The binder covered a small surface on an XRE-family plasmid maintenance system antidote protein from Zymomonas mobilis: a short loop and the helices on either side of it, where polar and acidic side chains lay next to hydrophobic ones.

Target sequence: MAYTLPHPQPVGGFIRRNILERNNLSVTEAAQILGVGRPALSNMLNGNSRLSERMAAAISAVFEISVETLLNIQHLTDLKEAQEITKDLIKSKKVKKFVPHQGHEIAAM

Starting nanobody (VHH): QVQLVESGGGLVQPGGSLRLSCAASGFTDPDSTFAWFRQAPGKEREGVSWLYPGIRIITYVDSVKDRFTISRHNANNTVYLQMNMLKPEDTAIYYCAAKPVRRGRPPSDGDYYWGQGTQVTVSS

Folding the sequences together gives this model.
Amino acid sequence: MAYTLPHPQPVGGFIRRNILERNNLSVTEAAQILGVGRPALSNMLNGNSRLSERMAAAISAVFEISVETLLNIQHLTDLKEAQEITKDLIKSKKVKKFVPHQGHEIAAM
Amino acid sequence: QVQLVESGGGLVQPGGSLRLSCAASGFTDPDSTFAWFRQAPGKEREGVSWLYPGIRIITYVDSVKDRFTISRHNANNTVYLQMNMLKPEDTAIYYCAAKPVRRGRPPSDGDYYWGQGTQVTVSS
């Protein structure tokens, strides 16, 4: 299986490993380089907050990684979570599938 | 073993210049971080300038921006701090610091090695 997942890594872990650790940066040093508050960076790295568009832009401007890559990593986690929620909603039957109205569906347009 | 030896401190009048040197040895990775810190009387030690060779970034605390320049001469493994337009508030003990590259664990502010410091006094 070419796409069997281990759990997608949160974007904070990706940044900690591939930006901070790879470049020998502490959280304090990275915050200074990026021009952001240390608590804000720490919370994002630990998964306590999302990667904002502003912080993604700062990381991209300083390090050679695209904004698209960073936001796509976060998106993969969001997608996985949404897919699990969808499965749970269907399995629990807390919602009903949409059934088009007979005779009112616009199939002849 | 990591060794850092500072030199170049002294007494200078306001508006003057000094060049601090730090002879560093015991590092095997050229991407080790180098920094200058200072501690003024009655104050906590603060970072002044950082050199991140691996990502080719240099940073400064705002109060010294455009007046101080950090550099490294790879041939003799010496880090410099050129200090221009010195002010009385720059009076402090200046420390050379280095954080060796460590693989396989998160970098920490506690990973810095420190020199013994050199006194800079800016006074009329």
């Amino acid at each position: 299986m070419a796409y069997t997942l281990p759990h997608p890594q949160p974007v904070g872990g990706f940044i900690r490993r591939n930006i901070l650790e790879r470049n020998n940066l502490s959280v304090t040093e990275a915050a200074q380089i990026l021009g952001v508050g240390r608590p804000a960076l720490s919370n994002m790295l630990n998964g306590n907050s999302r990667l904002s568009e502003r912080m993604a832009a700062a990381i991209s401007a300083v390090f050679e990684i695209s904004v698209e890559t960073l936001l796509n990593i976060q998106h993969l986690t969001d997608l996985k979570e949404a897919q699990e929620i969808t499965k749970d909603l269907i399995k629990s039957k807390k919602v009903k599938k949409f059934v088009p109205h007979q005779g009112h569906e616009i199939a002849a347009m | 073993q990591v060794q850092l030896v500072e030199s170049g401190g002294g007494l200078v009048q306001p508006g003057g210049s000094l060049r601090l040197s730090c002879a560093a040895s015991g590092f095997t990775d050229p991407d080790s971080t180098f920094a200058w810190f200072r501690q003024a009387p009655g104050k906590e030690r603060e970072g002044v300038s950082w050199l991140y060779p691996g990502i080719r970034i240099i940073t400064y605390v705002d109060s010294v921006k455009d007046r101080f320049t950090i550099s490294r001469h790879n041939a003799n493994n010496t880090v410099y701090l050129q200090m221009n337009m010195l002010k009385p508030e720059d009076t402090a003990i200046y420390y050379c610091a280095a954080k060796p590259v460590r693989r396989g664990r998160p970098p920490s502010d506690g990973d810095y090695y420190w020199g013994q410091g050199t006194q800079v006094t800016v006074s009329s």

All structures and binding changes described here were computed, and none was measured. Numbering is sequential along each chain and follows no antibody scheme. Each variant was made from the incumbent, the best design up to that point.

## Variant 1: I55V/P100H

In the binder's CDR2, I55 lay against target N23, L25 and F63, while P100 in CDR3 only grazed target N24. The predicted consequence of I55V/P100H was weaker binding. The variant could not be placed reliably on the target, so its contacts offered no explanation, and neither swap could be singled out.

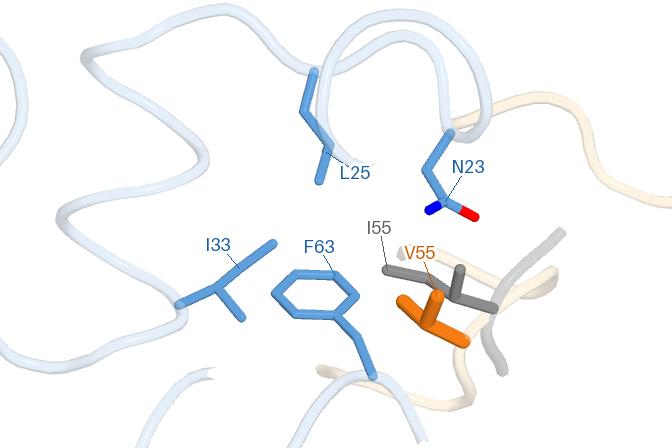
I55V near target N23, L25, I33 and F63, with the old side chain in gray, the new one in orange and target residues in blue. Here and below, any dashes link polar atoms that lie close in one sampled model; a bond that most other predictions lack is treated as absent in the text.

## Variant 2: K99F

K99 in CDR3 formed a salt bridge with target E29 and hydrogen bonds with target N24. As far as predicted binding went, K99F was detrimental. No dependable binding geometry emerged. Phenylalanine has neither the charge nor the side-chain donor of lysine, which probably made it a poor match for these polar partners.

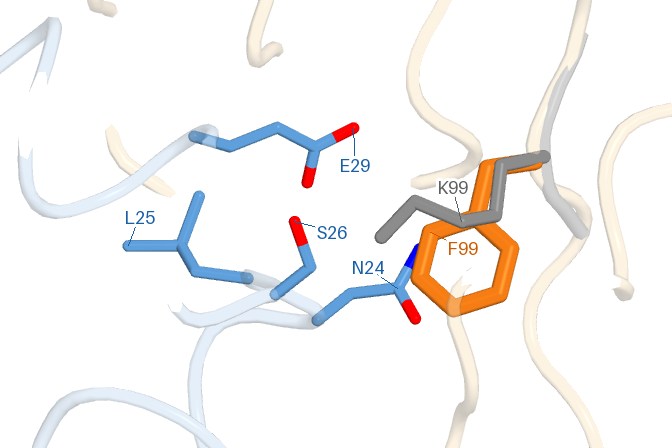
K99F laid onto the earlier design's pose, with target N24, L25, S26 and E29.

## Variant 3: P106V

P106 in CDR3 made only glancing contact with target E21. In the prediction, P106V appeared to boost binding, and the variant became the incumbent. Valine settled against target R16, L20 and E21. The backbones of binder P100 and I102's predecessor site, R102, gained hydrogen bonds to target N24, while binder T33 lost its bond to N24 and P107 left E21. The branched side chain probably covered this helix better, though removing the proline may also have let the loop adjust.

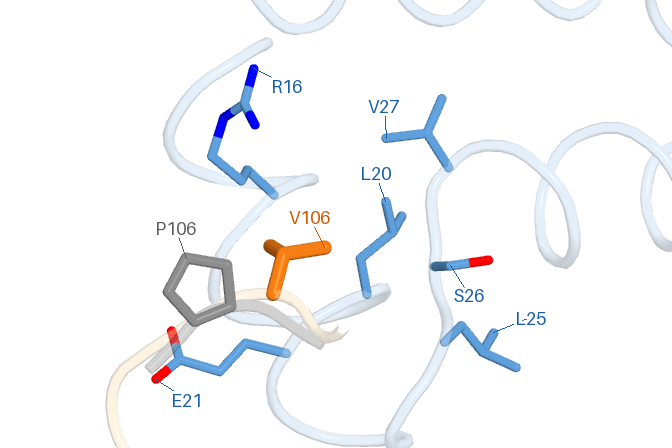
P106V with target R16, L20, E21 and their neighbours.

## Variant 4: Y52F

Y52 in CDR2 rested on target L25, E29 and I33. With Y52F, computed binding improved, and the swap was carried forward. Phenylalanine kept the same partners, and the backbone of binder Y60 gained a hydrogen bond to target Q32. Binder D109 no longer sat near the like charge of target E29, though I55 lost target F63 and the K99 backbone lost its bond to target N24. A ring without the hydroxyl may have seated more comfortably on this largely hydrophobic patch.

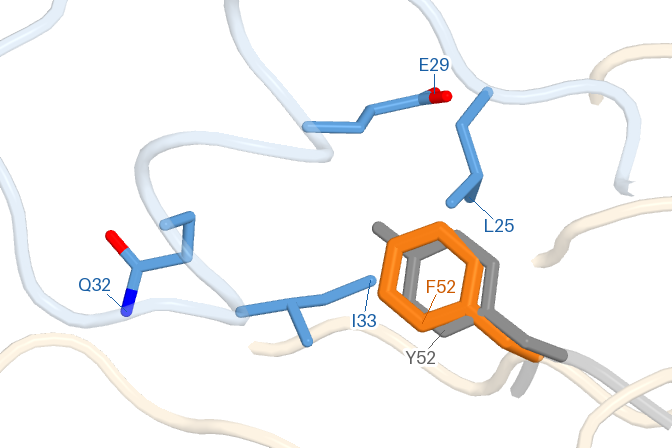
Y52F with target L25, E29, Q32 and I33.

## Variant 5: F52L

The incumbent's F52 spanned target L25, E29 and I33. For modelled binding, F52L was strongly detrimental. Leucine reached only L25, and a backbone hydrogen bond to target N24 was lost at binder R102 and regained at K99. Hydrophobicity alone seemed insufficient, since the patch probably needed the breadth of an aromatic ring.

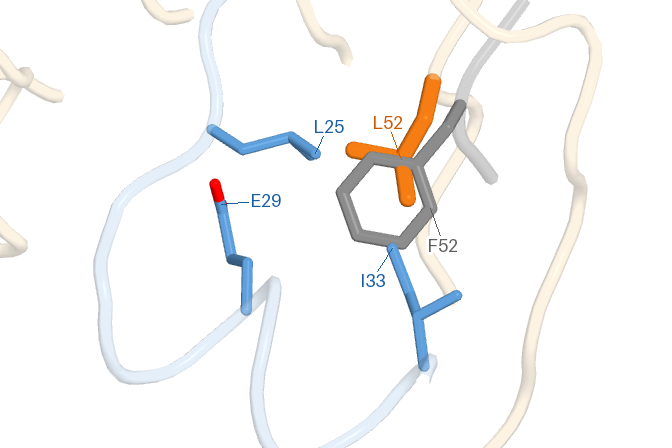
F52L with target L25, E29 and I33.

## Variant 6: S108M

S108 in CDR3 just brushed target S26. By the calculation, S108M appeared neutral, and the incumbent stayed. Methionine made the same marginal contact, suggesting that a longer side chain found little to engage here.

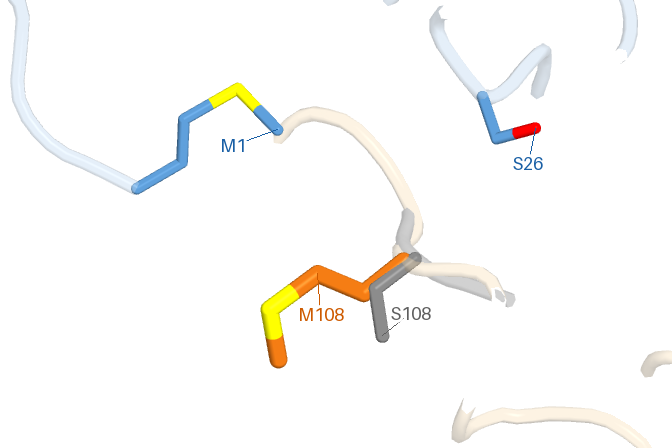
S108M with target M1 and S26.

## Variant 7: I55L/T59I

In CDR2, I55 touched target N23 and L25, and T59 both leaned on target Q32 and hydrogen-bonded to it. The joint effect of I55L/T59I was a large fall in predicted binding. L55 added target F63 and I59 added target I33, but the hydrogen bond from position 59 disappeared. Among other shifts, binder Y60 lost its bond to Q32 and I57 lost contact with I33. The missing bonds to Q32 may have outweighed the new packing, although the paired swaps left the cause unresolved.

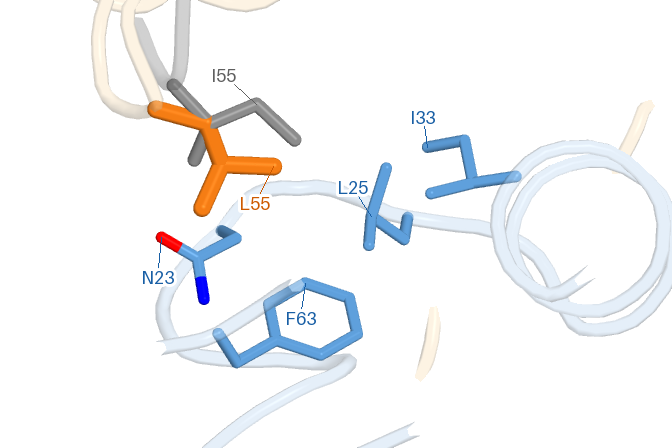
I55L with target N23, L25, I33 and F63.

## Variant 8: V101Y

V101 in CDR3 sat against target N24. In terms of computed binding, V101Y was harmful. Tyrosine touched N24 without finding new partners. Binder T33 and K99 regained bonds to N24, and I55 traded target L25 for F63, while the backbone bonds from binder Y60 and P100 were lost. The larger ring may have nudged the whole interface out of its preferred seating.

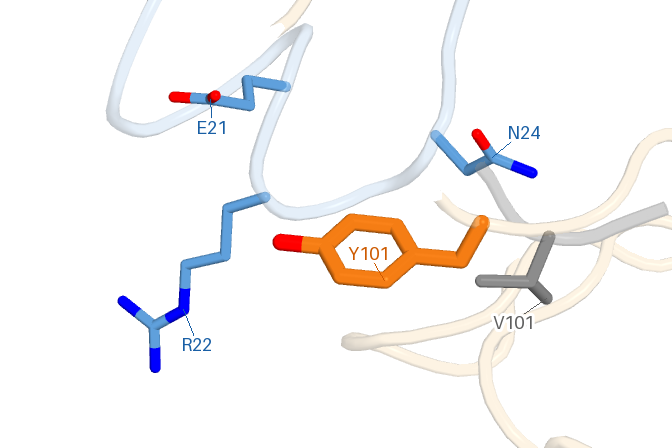
V101Y with target E21, R22 and N24.

## Variant 9: F52N/G104R

Binder F52 covered target L25, E29 and I33, and G104 in CDR3 scarcely reached target E21. As modelled, F52N/G104R appeared to compromise binding severely. The complex was too uncertain for contacts to be read. Loss of the ring was a plausible cause, given F52L, but a contribution from the arginine could not be excluded.

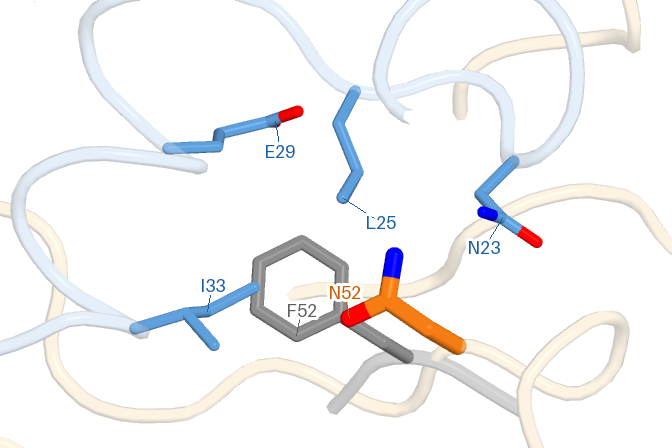
F52N with target N23, L25, E29 and I33.

## Variant 10: Y112V

Y112 in CDR3 lay along target E29 and hydrogen-bonded to it. After Y112V, predicted binding worsened sharply. No trustworthy placement of the binder was found. Valine is short and has no hydroxyl, so it presumably could not replace the bond to the glutamate.

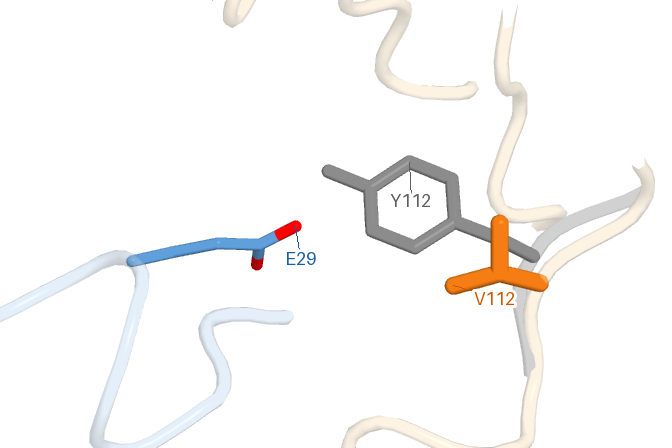
Y112V with target E29.

## Variant 11: Y112Q

The same binder tyrosine, with its hydrogen bond and packing against target E29, was swapped for glutamine. Where expected binding was concerned, Y112Q was highly detrimental. Glutamine hardly met E29, and binder D109 lost its bond to target S26. Together with Y112V, this suggested that the site needed a donor held out at tyrosine's length by a rigid ring.

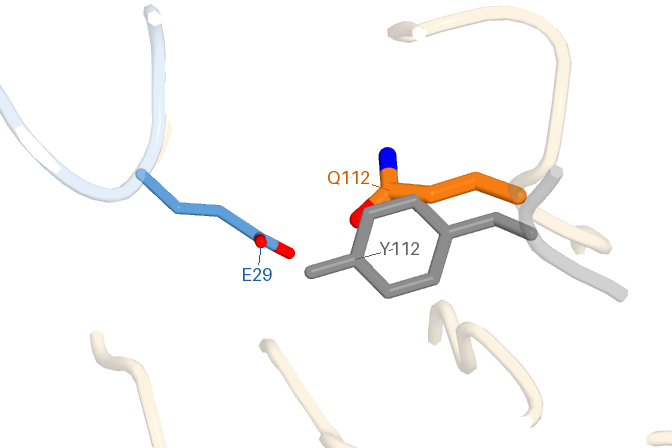
Y112Q with target E29.

## Variant 12: P107D/S108G

In CDR3, P107 rested on target N24 and L25, and S108 skimmed target S26. In the computation, P107D/S108G appeared to weaken binding. Yet D107 formed a salt bridge with target R16, binder D109 formed another with target R38, and binder V106 made a backbone bond with target V27. G108 remained peripheral. Against those gains, D109 lost its bond to S26 and binder Y112 its packing on target E29. The binder seemed to have shifted into an arrangement whose new salt bridges did not repay what was given up.

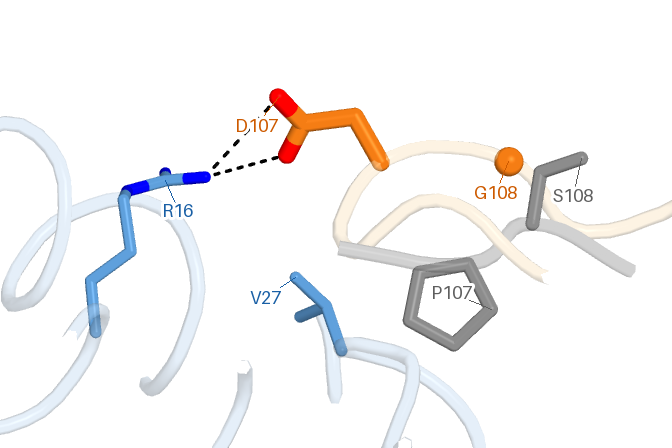
P107D/S108G with target R16 and V27, the old binder laid onto the new pose.

## Variant 13: W50Q

W50 in CDR2 pressed against target Q32. The modelled result of W50Q was poorer binding. Glutamine hydrogen-bonded to target E29 instead. Binder Y60, P100 and R102 lost their backbone bonds, while T33, I55 and K99 recovered contacts from the starting design. The bulk of tryptophan probably supported the surrounding interface in a way that a flexible polar side chain could not.

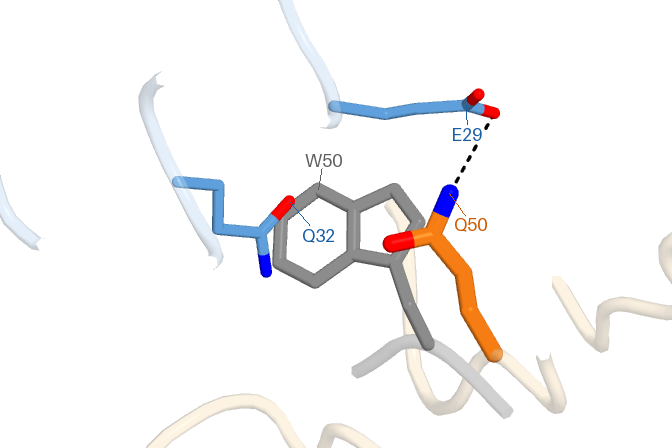
W50Q with target E29 and Q32.

## Variant 14: T59V

Binder T59 met target Q32 through both packing and a hydrogen bond. As for predicted binding, T59V was unfavorable. Valine preserved the packing but not the bond, and the backbone of binder Y60 also let go of Q32. Because valine and threonine are nearly the same shape, the hydroxyl was the likely missing piece, consistent with the earlier variant containing T59I.

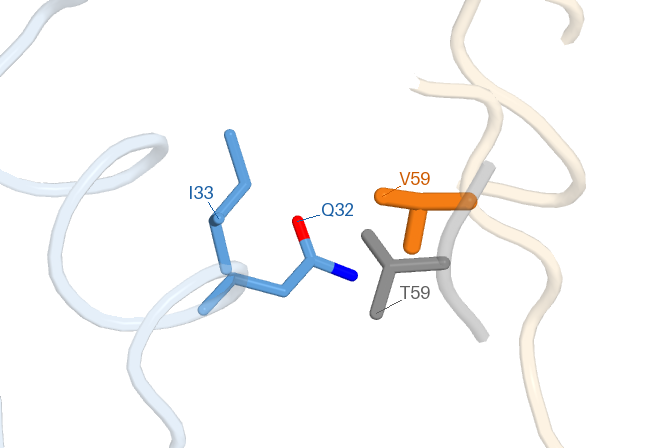
T59V with target Q32 and I33.

## Variant 15: D109G

D109 in CDR3 hydrogen-bonded to target S26 and T28. According to the prediction, D109G appeared to impair binding greatly. The binder had no well-defined position on the target. A carboxylate suits such hydroxyl-bearing residues at the start of a helix, and glycine probably removed that anchor while also loosening the loop.

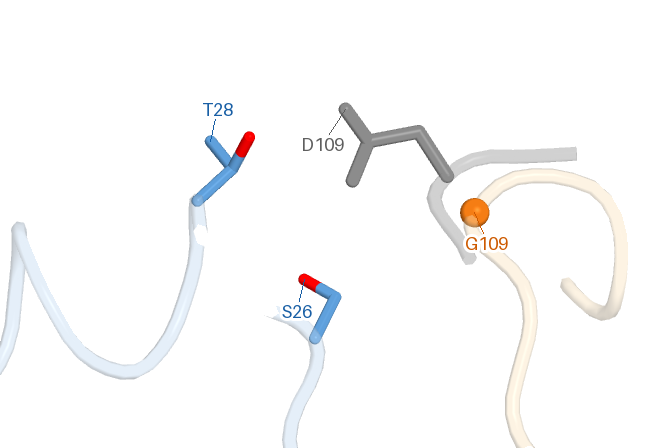
D109G with target S26 and T28.

## Variant 16: T33Q

T33 in CDR1 was only lightly in touch with target N24 and E29. With T33Q, computed binding held about level, and the swap was not kept. Glutamine lay against N24 and hydrogen-bonded to it and to the backbone of target N23, while binder Y112 lost its packing on E29. That loss, or the cost of ordering a long polar side chain, may have cancelled the gain.

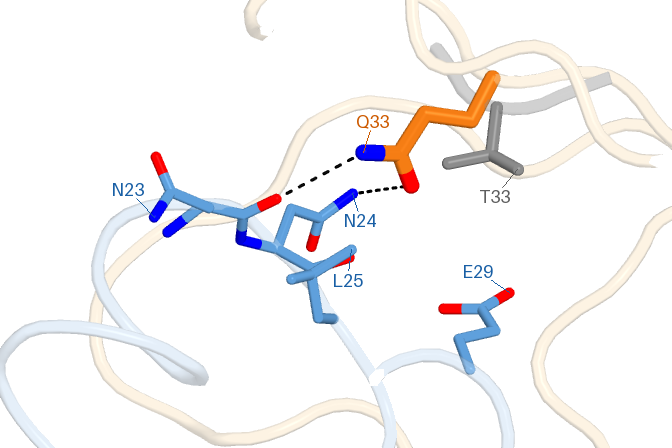
T33Q with target N23, N24, L25 and E29.

## Variant 17: V106G

The incumbent's V106 nestled against target R16, L20 and E21. As far as modelled binding went, V106G was very damaging. Glycine kept only a trace of contact with E21, and binder R102 lost its backbone bond to target N24. Since both glycine and proline fared worse than valine, the earlier gain probably depended on valine's side chain and not merely on removing proline.

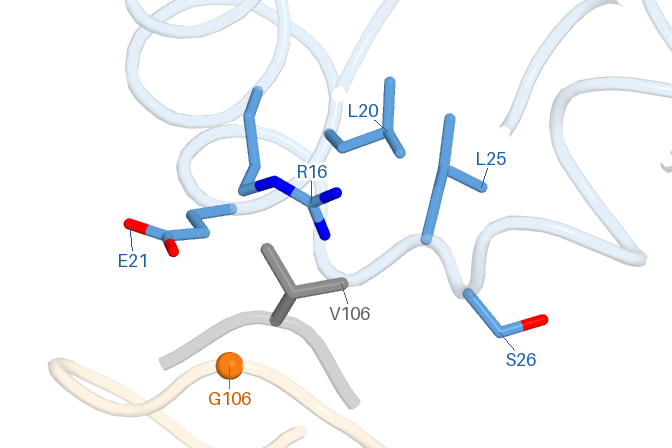
V106G with target R16, L20, E21, L25 and S26.

## Variant 18: P107A

Binder P107 contacted target N24 and L25. In the model, P107A appeared to leave binding about the same, so the incumbent kept its proline. Alanine lay against target L25 and S26 and made a backbone-to-backbone hydrogen bond with L25. Unlike proline, alanine has a backbone NH to donate, and the new bond may have balanced the lost rigidity.

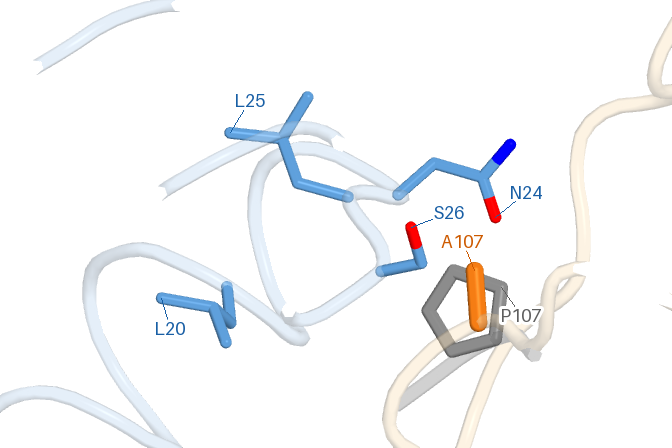
P107A with target L20, N24, L25 and S26.

## Variant 19: G54L/R102I

G54 in CDR2 had no consistent contact with the target, and R102 in CDR3 bonded to target N24 through its backbone. The predicted consequence of G54L/R102I was stronger binding, and both swaps were kept. L54 reached target N23, I102 retained the backbone bond, and binder D109 lost its bond to target S26 while keeping T28. Leucine's added packing was one plausible source of the gain and an effect of isoleucine on loop shape another, but neither swap was tried alone.

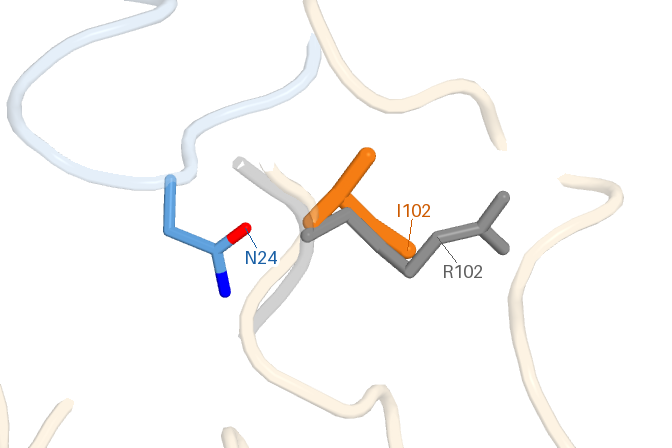
R102I with target N24.

## The final incumbent

The best design was variant 19, which carried Y52F/G54L/R102I/P106V. Its predicted binding was far better than that of the start, and its interface was modelled with confidence.

Final sequence: QVQLVESGGGLVQPGGSLRLSCAASGFTDPDSTFAWFRQAPGKEREGVSWLFPLIRIITYVDSVKDRFTISRHNANNTVYLQMNMLKPEDTAIYYCAAKPVIRGRVPSDGDYYWGQGTQVTVSS

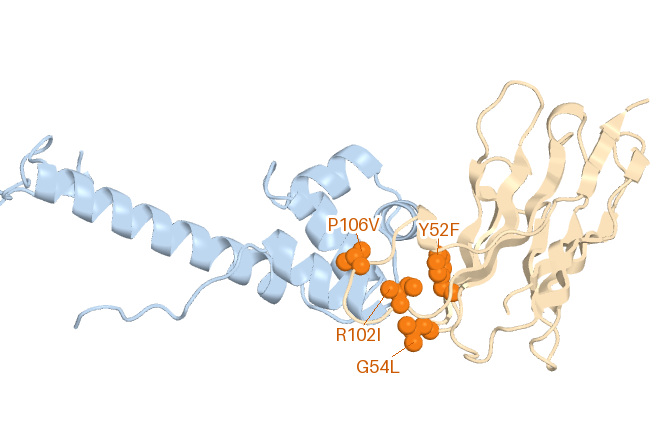
The whole final complex, with the target in pale blue, the binder in pale orange and side chains that differ from the start as orange spheres.

The predictions favored well-fitted nonpolar side chains on both sides of the target's loop. At binder position 52 that meant an aromatic ring over target L25, E29 and I33, with phenylalanine ahead of tyrosine and far ahead of leucine. It also meant tryptophan at 50 against target Q32, and valine at 106 against target R16, L20 and E21. Leucine at 54 and isoleucine at 102 were favored as a pair.

The target's polar residues called for specific partners: the positive charge of binder K99 and the far-reaching hydroxyl of Y112 for E29, the carboxylate of D109 for T28, and the hydroxyl of T59 for Q32. Target N24 was held largely by the CDR3 backbone, with a compact valine preferred to tyrosine at binder position 101. The binder tolerated T33Q, P107A and S108M individually, without clear benefit.

The predictions argued against shrinking the packing residues or stripping the polar groups from the anchors. New hydrogen bonds and salt bridges were no guarantee of improvement when they came at the expense of established contacts.